# Shaping a minibinder's interface with a chaperone domain

The target is the ubiquinol-cytochrome c chaperone domain-containing protein.

Target sequence: MILSLFRKNTATEPVYAVYSAIVAQSRQPRFYAEWQVPDTVTGRFDMISLHMALLFRRLRAEAGEQKDFSQAVFDLFFKDMDRSLREMGVGDLGVPKRIQKMGNIFFGLLAAMNEAMDRADAEALQAVLSRNIFDGASGPHVSALADYLLAEDKALGAQTAETITRGSLSFEAAA

Starting binder sequence: MTVEEAFLRAFLKLQSKFSDEELRSGIEAVLEAFGSPLPLTDEEIARIRSLSVDEQVAYIRRLKEER

Predicted complex (target, then binder):
């Protein structure tokens, strides 16, 4: 990756910093090696999607600039996902098929994840992860990912929206 | 903000790269993926092309509510 792609002197610098932190956190080997997330393009976007969902959850009660910030971070993710699908040849099927693929990756996770996390319902969250990431499998690795997400959701809640929109997003647990 | 709306906005921000047919198909694909299928007419696509992204989202939301 070329360092110039992280334009630190632009009006979008905080957006870029937050997205980069999400991508970096999502790439930690433990998700794939220890917790068995498939180490595929889809599995890697699943992990980014889960962390994007945590960001959306943290900023969901905000309005104005905070909503625009969340959207701007998502725009970066959307462009990355579309580009990766095109480079893999999915783009040969055209726009509607790429959109359907992107929606399947992200939509299947977010609504059910939010419902489970609103109640801190680890069993419900495990079921969401099993279905959407682990192809129906269950086990200690699914529980580990669910516990990680619940812990990070709580940790993000302790960070102010102002801190995050200035480009400072941190995760408590080593993933 | 809803996930559907975030997707739609992100897609619409790229609209200069799309033909009218690709724009129609992409909007329809987003809405279908999130359970809100909405076939769009040529006139509705032309109207969409004349709007800003914020106005496009509002227009599409209104069309969903009317149908």
């Amino acid at each position: 990756m070329i360092l110039s792609l992280f334009r630190k002197n632009t009006a979008t610098e905080p957006v870029y910093a937050v997205y980069s932190a999400i991508v970096a956190q999502s790439r930690q080997p433990r998700f794939y090696a220890e917790w068995q997330v498939p180490d595929t393009v889809t599995g890697r976007f699943d992990m980014i999607s889960l962390h994007m969902a945590l960001l959306f959850r943290r900023l969901r009660a905000e309005a104005g600039e905070q909503k625009d910030f969340s959207q701007a971070v998502f725009d970066l993710f959307f462009k990355d996902m579309d580009r990766s699908l095109r480079e893999m040849g999915v783009g040969d099927l055209g726009v509607p098929k790429r959109i359907q693929k992107m929606g399947n990756i992200f939509f299947g996770l977010l609504a059910a994840m939010n419902e489970a996390m609103d109640r801190a319902d680890a069993e419900a969250l495990q079921a969401v992860l099993s279905r959407n990431i682990f192809d129906g499998a269950s086990g200690p690795h699914v529980s580990a990912l669910a516990d990680y997400l619940l812990a990070e959701d709580k940790a993000l809640g302790a960070q102010t929206a102002e801190t995050i929109t200035r480009g400072s997003l941190s995760f408590e647990a080593a993933a | 903000m809803t996930v559907e709306e975030a997707f739609l906005r992100a897609f619409l921000k790229l609209q200069s790269k799309f033909s009218d047919e690709e724009l129609r198909s992409g909007i329809e694909a987003v809405l279908e993926a999130f359970g809100s299928p909405l076939p769009l007419t040529d006139e509705e696509i032309a109207r969409i092309r004349s709007l800003s992204v914020d106005e496009q989202v509002a227009y599409i939301r209104r069309l969903k509510e009317e149908r």

All structures and binding outcomes here are computer predictions rather than measurements.

## The two binder helices that face the target

Round 1. How does predicted affinity respond to the binder changes Ala6→Asp, Arg9→Ser and Phe34→Met?

Prediction: It falls sharply.

In the starting binder, Ala6 and Arg9 of helix 1 meet target Gln71, and Ala6 also touches target Phe74. Phe34, on helix 2, rests against target Phe107. The variant has no reliable bound structure, so we can only infer a cause, such as the cost of burying aspartate's charge beside an aromatic ring.

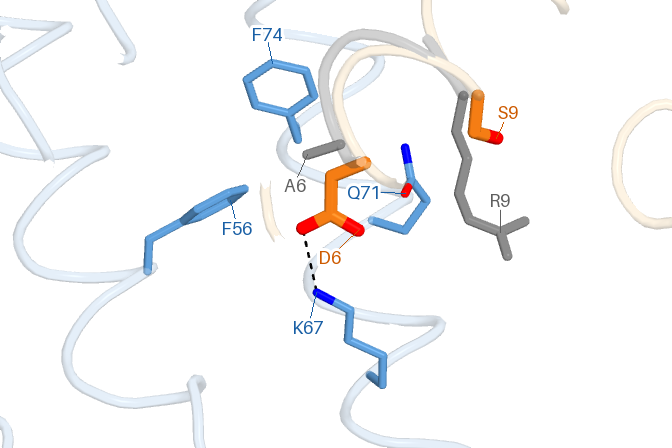
Ala6→Asp and Arg9→Ser with target Phe56, Lys67, Gln71 and Phe74; old side chains are gray, new ones orange and target residues blue. These views use one predicted model apiece and draw its polar contacts as dashes; a bond that most other predictions lack is treated as absent in the text.

Round 2. Do Lys13→Asn, Glu22→Met and Ser25→Val give the binder better affinity than the running best, still the starting design?

Prediction: No, much poorer computed affinity.

Binder Lys13 forms a salt bridge with target Asp75, while Glu22 and Ser25 touch target Val95 and Pro96. Neutral asparagine cannot keep that charge pair, which may contribute, but the variant's placement is too uncertain to tell.

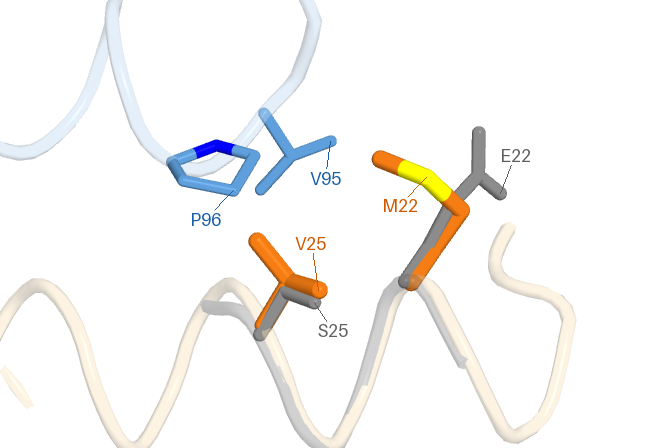
Glu22→Met and Ser25→Val, overlaid on the earlier pose, with target Val95 and Pro96.

Round 3. In your opinion, do Glu22→Arg, Ala29→Glu and Ala33→Pro push the binder's affinity up or down?

Prediction: Down, by a large modelled margin.

All three sit on helix 2, and no convincing complex emerges. Binder Ala29 ordinarily fits against target Pro96 and Ile99, a nonpolar spot ill suited to glutamate. Ala33 only grazes target Phe107, but proline lacks a backbone NH and could disrupt the helix.

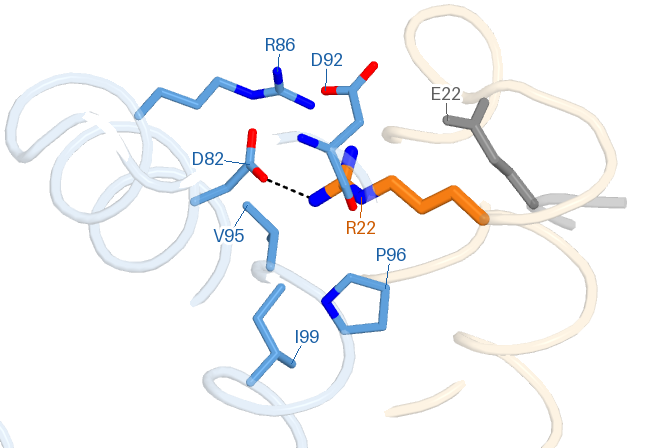
Glu22→Arg with target Asp82, Arg86, Asp92, Val95, Pro96 and Ile99.

## The target's aromatic patch

Round 4. What happens to predicted affinity with Phe7→Ala and Pro37→Ala in the binder?

Prediction: It falls.

Binder Phe7 nestles among target Phe74, Phe78, Met102, Gly103 and Phe106. Alanine reaches only Phe74 and Phe107 of the target, and binder Val3 loses target Phe106. Loop position 37 has no lasting contact either way, so the missing ring is the likelier cause, though it is not tested alone.

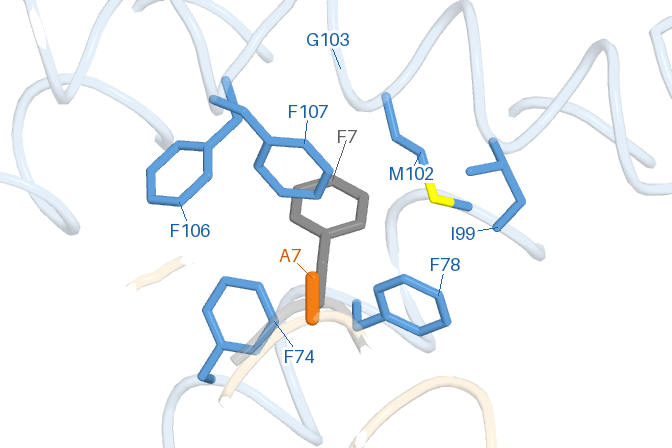
Phe7→Ala with target Phe74, Phe78, Met102, Gly103, Phe106 and Phe107.

Round 5. Does a binder with Phe7→Tyr, Ala10→Asp and Glu22→Asp have better affinity than the running best?

Prediction: No, far poorer expected affinity.

Binder Ala10 lies against target Phe74, Asp75 and Phe78, so aspartate there would face a like charge. Tyrosine adds a hydroxyl to Phe7's oily surroundings, and Asp22 shortens the side chain beside target Val95. With no dependable structure for the variant, these remain possible causes.

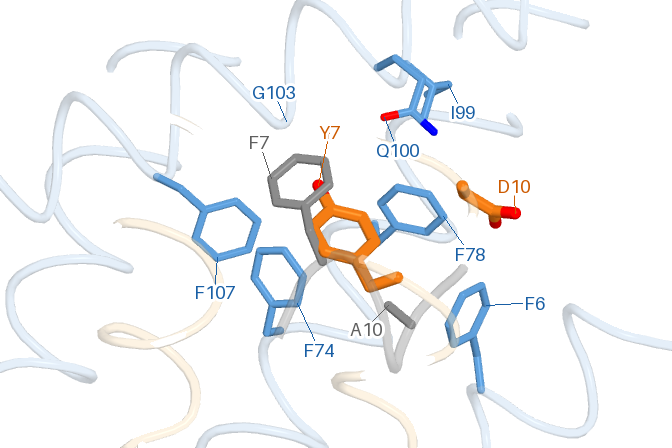
Phe7→Tyr and Ala10→Asp with target residues including Phe74, Phe78, Ile99 and Phe107.

Round 6. Which way do you think Phe7→Trp and Lys13→Asn move the binder's affinity?

Prediction: Steeply down, as modelled.

Tryptophan may be too bulky for the space binder Phe7 fills, and asparagine again gives up the salt bridge to target Asp75. The variant cannot be placed reliably, and the starting design remains the running best.

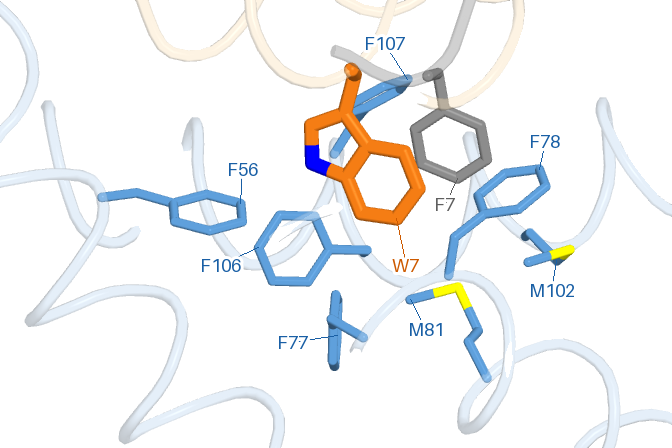
Phe7→Trp with target Phe56, Phe77, Phe78, Met81, Met102, Phe106 and Phe107.

Round 7. How would you describe predicted affinity after Ala6→Met and Ser25→Glu in the binder?

Prediction: It rises, and both changes enter the running best.

Binder Met6 keeps alanine's backbone hydrogen bond to target Gln71 and its contact with Phe74, and adds packing against target Phe56, Ser70 and Gln71. Binder Met1 gives up the first two of those. Glu25 touches target Pro96 just as serine does. The long, flexible methionine plausibly fills its site better, although glutamate may share the credit.

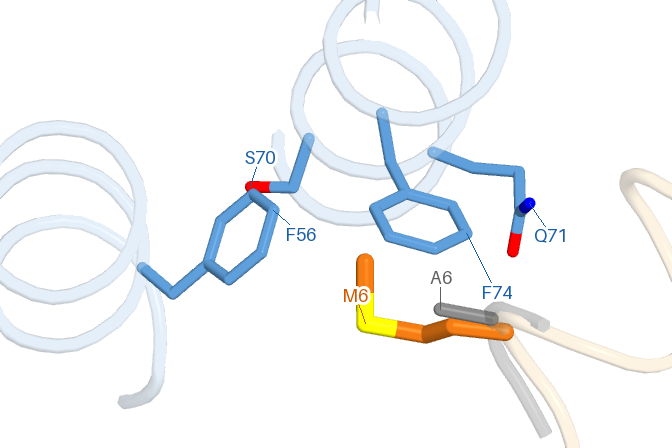
Ala6→Met with target Phe56, Ser70, Gln71 and Phe74.

Round 8. Do Met6→Leu, Phe11→Leu and Phe34→Leu give the binder better affinity than this new running best?

Prediction: No, the computed affinity is far poorer.

Binder Phe11 spans target Phe78, Val95 and Ile99, whereas leucine reaches only Ile99. Leu6 keeps methionine's contacts except target Ser70, and Leu34 still meets target Phe107. Leucine is hydrophobic too, so the loss suggests that reach and shape matter, perhaps most at position 11.

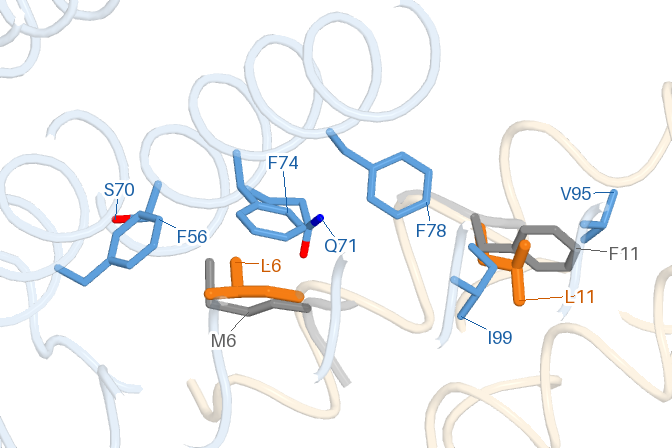
Met6→Leu and Phe11→Leu with target Phe56, Ser70, Gln71, Phe74, Phe78, Val95 and Ile99.

## The rim of the interface

Round 9. Would you say Leu14→Phe and Glu25→Leu push the binder's affinity up or down?

Prediction: Neither direction, it seems from the modelling.

Binder position 14 touches target Phe78 and Lys79 with either side chain, and position 25 stays against target Pro96. The added nonpolar surface finds no new partner, which may explain the tie. Neither change is kept.

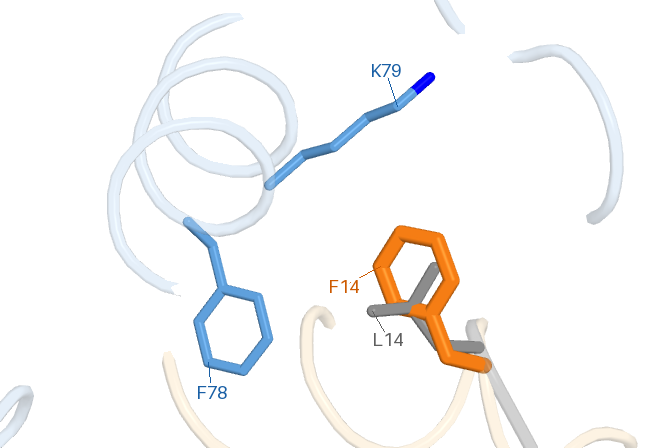
Leu14→Phe with target Phe78 and Lys79.

Round 10. What becomes of predicted affinity when the binder takes Arg9→Gln and Glu32→Pro?

Prediction: It falls a long way.

Gln9 meets target Gln71 as arginine does, and position 32 loses only a faint touch on target Gln100. Elsewhere on helix 2, however, binder Ala29 loses target Pro96 and Phe34 loses target Phe107, which binder Glu4 now contacts. Proline may be distorting the helix and displacing its neighbors.

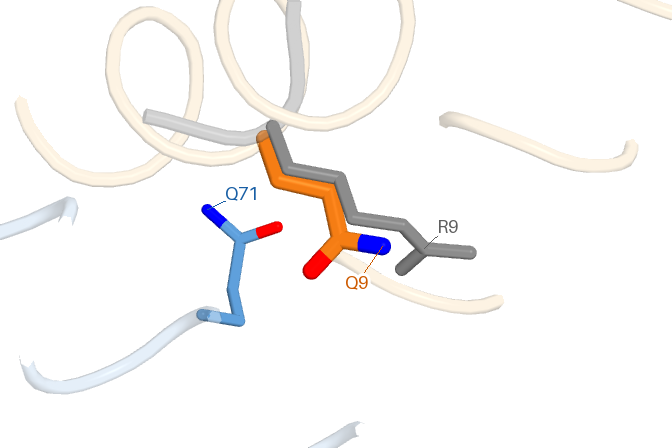
Arg9→Gln with target Gln71.

Round 11. Is the binder's affinity better than the running best's with Lys13→Arg, Phe18→Tyr and Ala33→Leu?

Prediction: Yes, better modelled affinity, and all three changes carry forward.

Arg13 preserves the salt bridge to target Asp75. In the binder's loop, Tyr18 keeps the contact with target Val95 and gains a hydrogen bond to target Asp82, presumably through its hydroxyl. Position 33 trades a glancing contact with target Phe107 for equally light ones with Ile99 and Gly103, while binder Val3 loses target Phe106 and Leu110. The new bond is an appealing explanation, but the changes arrive together.

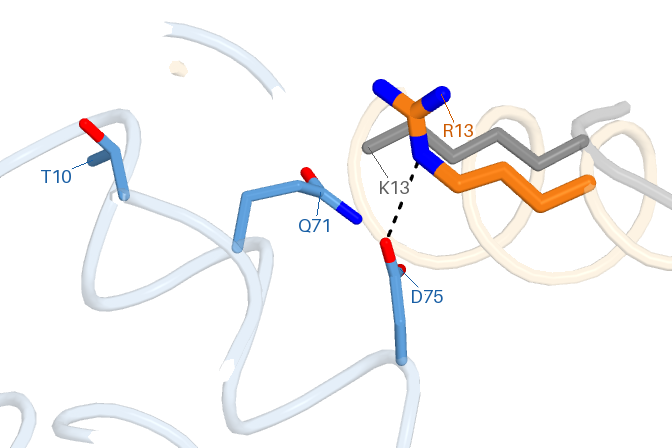
Lys13→Arg with target Thr10, Gln71 and Asp75.

Round 12. Do you expect Met6→Ala and Arg9→Tyr to send the binder's affinity up or down?

Prediction: Far down, as computed.

Ala6 keeps the backbone hydrogen bond to target Gln71 and touches target Phe56 and Phe74, but no longer packs against Gln71. Tyr9 contacts that glutamine as arginine does. Farther off, binder Tyr18 loses its bond to target Asp82, suggesting a shift in how the binder sits.

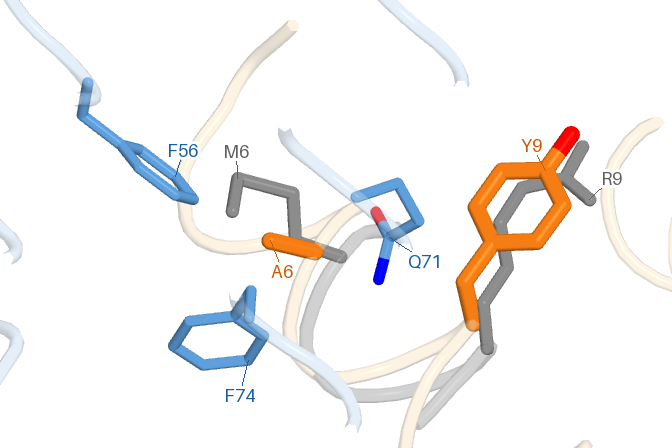
Met6→Ala and Arg9→Tyr with target Phe56, Gln71 and Phe74.

Round 13. How does predicted affinity move with the binder changes Met6→Ala, Leu14→Ser and Leu33→Ala?

Prediction: It drops heavily.

Binder position 6 loses its packing against target Phe56 and Gln71. Leu14 covers target Phe78, Lys79 and Asp82 in the running best, but small, polar serine holds none of them. Ala33 merely brushes target Phe107, and Tyr18's hydrogen bond disappears again. Binder Val3 regains target Phe106 and Leu110, apparently too little to compensate.

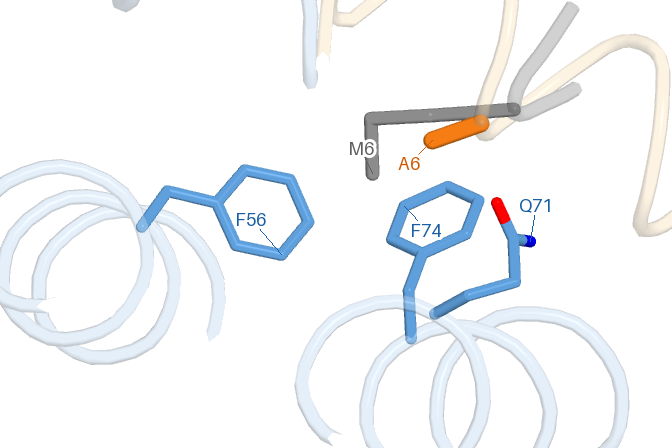
Met6→Ala with target Phe56, Gln71 and Phe74.

Round 14. Do Glu22→Asp and Leu33→Ile lift the binder's affinity above that of the running best?

Prediction: No, expected affinity is about equal.

Asp22 retains the contact with target Val95. Ile33 settles against target Ile99 and Gln100, where leucine only skims the surface, but binder Val30 loses Ile99. Gain and loss may cancel, and the running best stands.

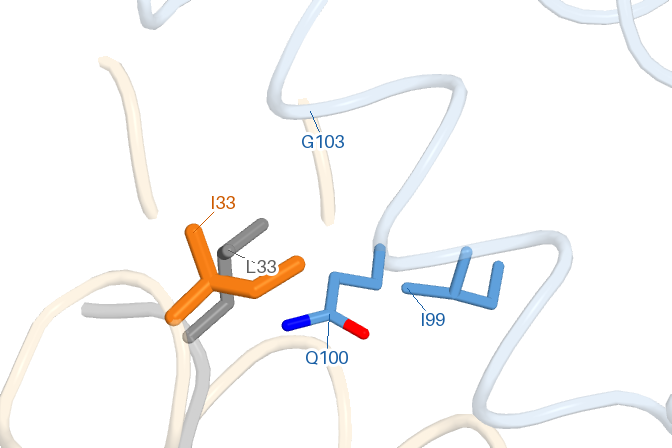
Leu33→Ile with target Ile99, Gln100 and Gly103.

## The middle of binder helix 1

Round 15. What is your view of Phe7→Leu and Ala10→Tyr: does the binder's affinity go up or down?

Prediction: Down, with a large computed loss.

Leu7 keeps target Phe74 and Phe78 but exchanges Met102, Gly103 and Phe106 for Ile99 and Phe107. Tyr10 adds target Lys79 and a hydrogen bond to the backbone of Phe78, and binder Leu33 now rests on target Gly103. Yet binder Phe11 and Leu14 both lose target Phe78, and Leu14 also loses Lys79. The bulky tyrosine may gain its contacts at its neighbors' expense.

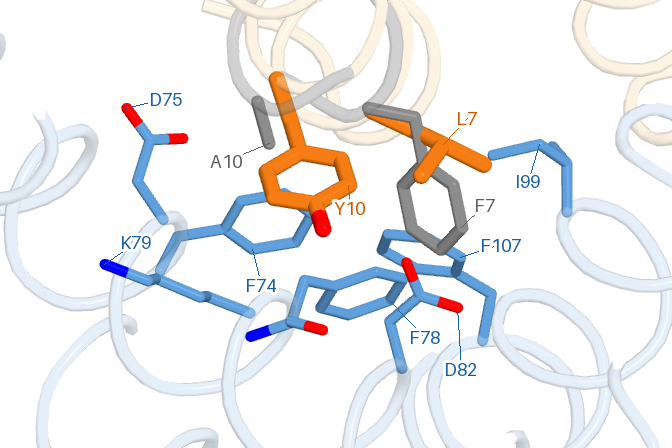
Ala10→Tyr and Phe7→Leu with target Phe74, Asp75, Phe78, Lys79, Asp82, Ile99 and Phe107.

Round 16. Does a binder carrying Phe7→Arg, Ala10→Leu and Leu14→Lys surpass the running best in affinity?

Prediction: No, its modelled affinity is much poorer.

All three original residues touch target Phe78. The changes bring two positive charges toward that ring and add bulk between them. Buried charge and crowding are reasonable suspects, though there is no trustworthy complex to inspect.

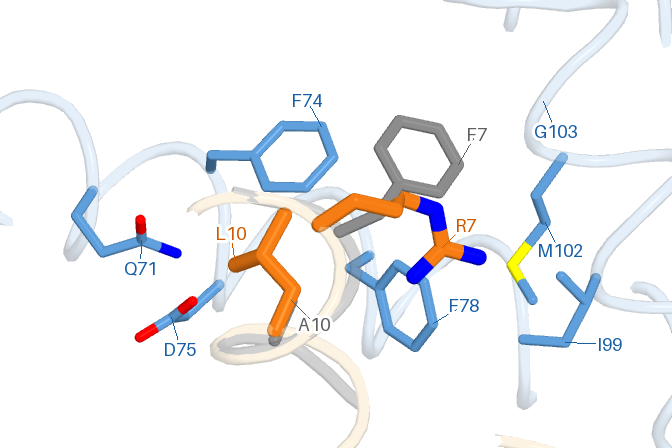
Phe7→Arg and Ala10→Leu, overlaid on the earlier pose, with target Gln71, Phe74, Asp75, Phe78, Ile99, Met102 and Gly103.

Round 17. Do Arg9→Val, Ala10→Lys and Ala29→Lys give the binder better affinity than the running best?

Prediction: No, far poorer predicted affinity.

Lys10 might seem a partner for target Asp75, but the alanine it replaces also adjoins target Phe74 and Phe78, just as binder Ala29 adjoins target Pro96 and Ile99. Long, charged side chains may fit neither site, and valine, replacing the arginine beside target Gln71, is less suited to a helix. No clear binding arrangement emerges to check these ideas.

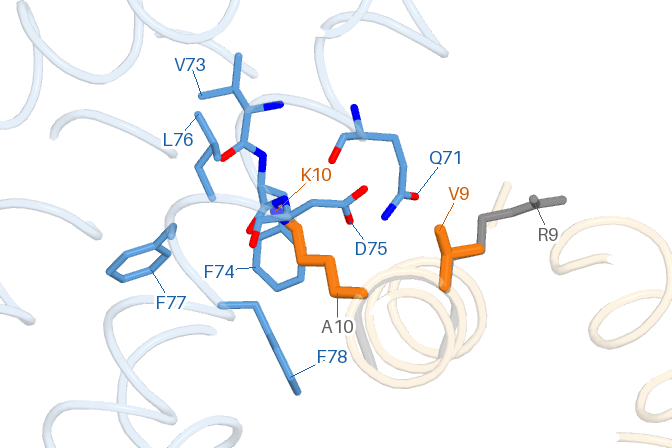
Ala10→Lys and Arg9→Val, overlaid on the earlier pose, with target residues including Gln71, Phe74, Asp75 and Phe78.

## The interface as a whole

The overall best is the design from round 11, predicted to bind far better than the start. It carries Ala6→Met, Lys13→Arg, Phe18→Tyr, Ser25→Glu and Ala33→Leu.

Final binder sequence: MTVEEMFLRAFLRLQSKYSDEELREGIEAVLELFGSPLPLTDEEIARIRSLSVDEQVAYIRRLKEER

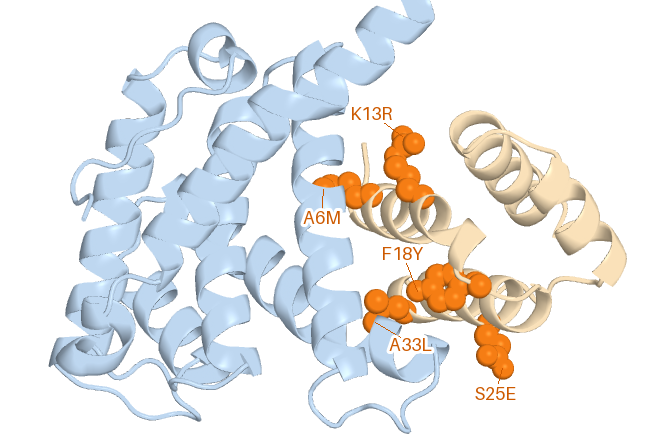
The final complex, with the target pale blue, the binder pale orange and side chains that differ from the start shown as orange spheres.

So what does this target want? Since every round combines changes, the preferences at single positions are inferences. The predictions favor a closely fitted nonpolar face on binder helix 1: phenylalanines at 7 and 11 against the patch around target Phe78, a long methionine at 6 reaching target Phe56, a small alanine at 10, and a sizeable hydrophobic residue, leucine or phenylalanine, at 14. Beside that face, they favor a positive charge at 13 for target Asp75 and a tyrosine at 18 for target Asp82.

On binder helix 2, they favor a small Ala29 against target Pro96 and Ile99 and an aromatic Phe34 against target Phe107, with some latitude at 22, 25 and 33. They disfavor proline within that helix, charges at 6, 7, 10 or 29, extra bulk at 10, and replacing either central phenylalanine.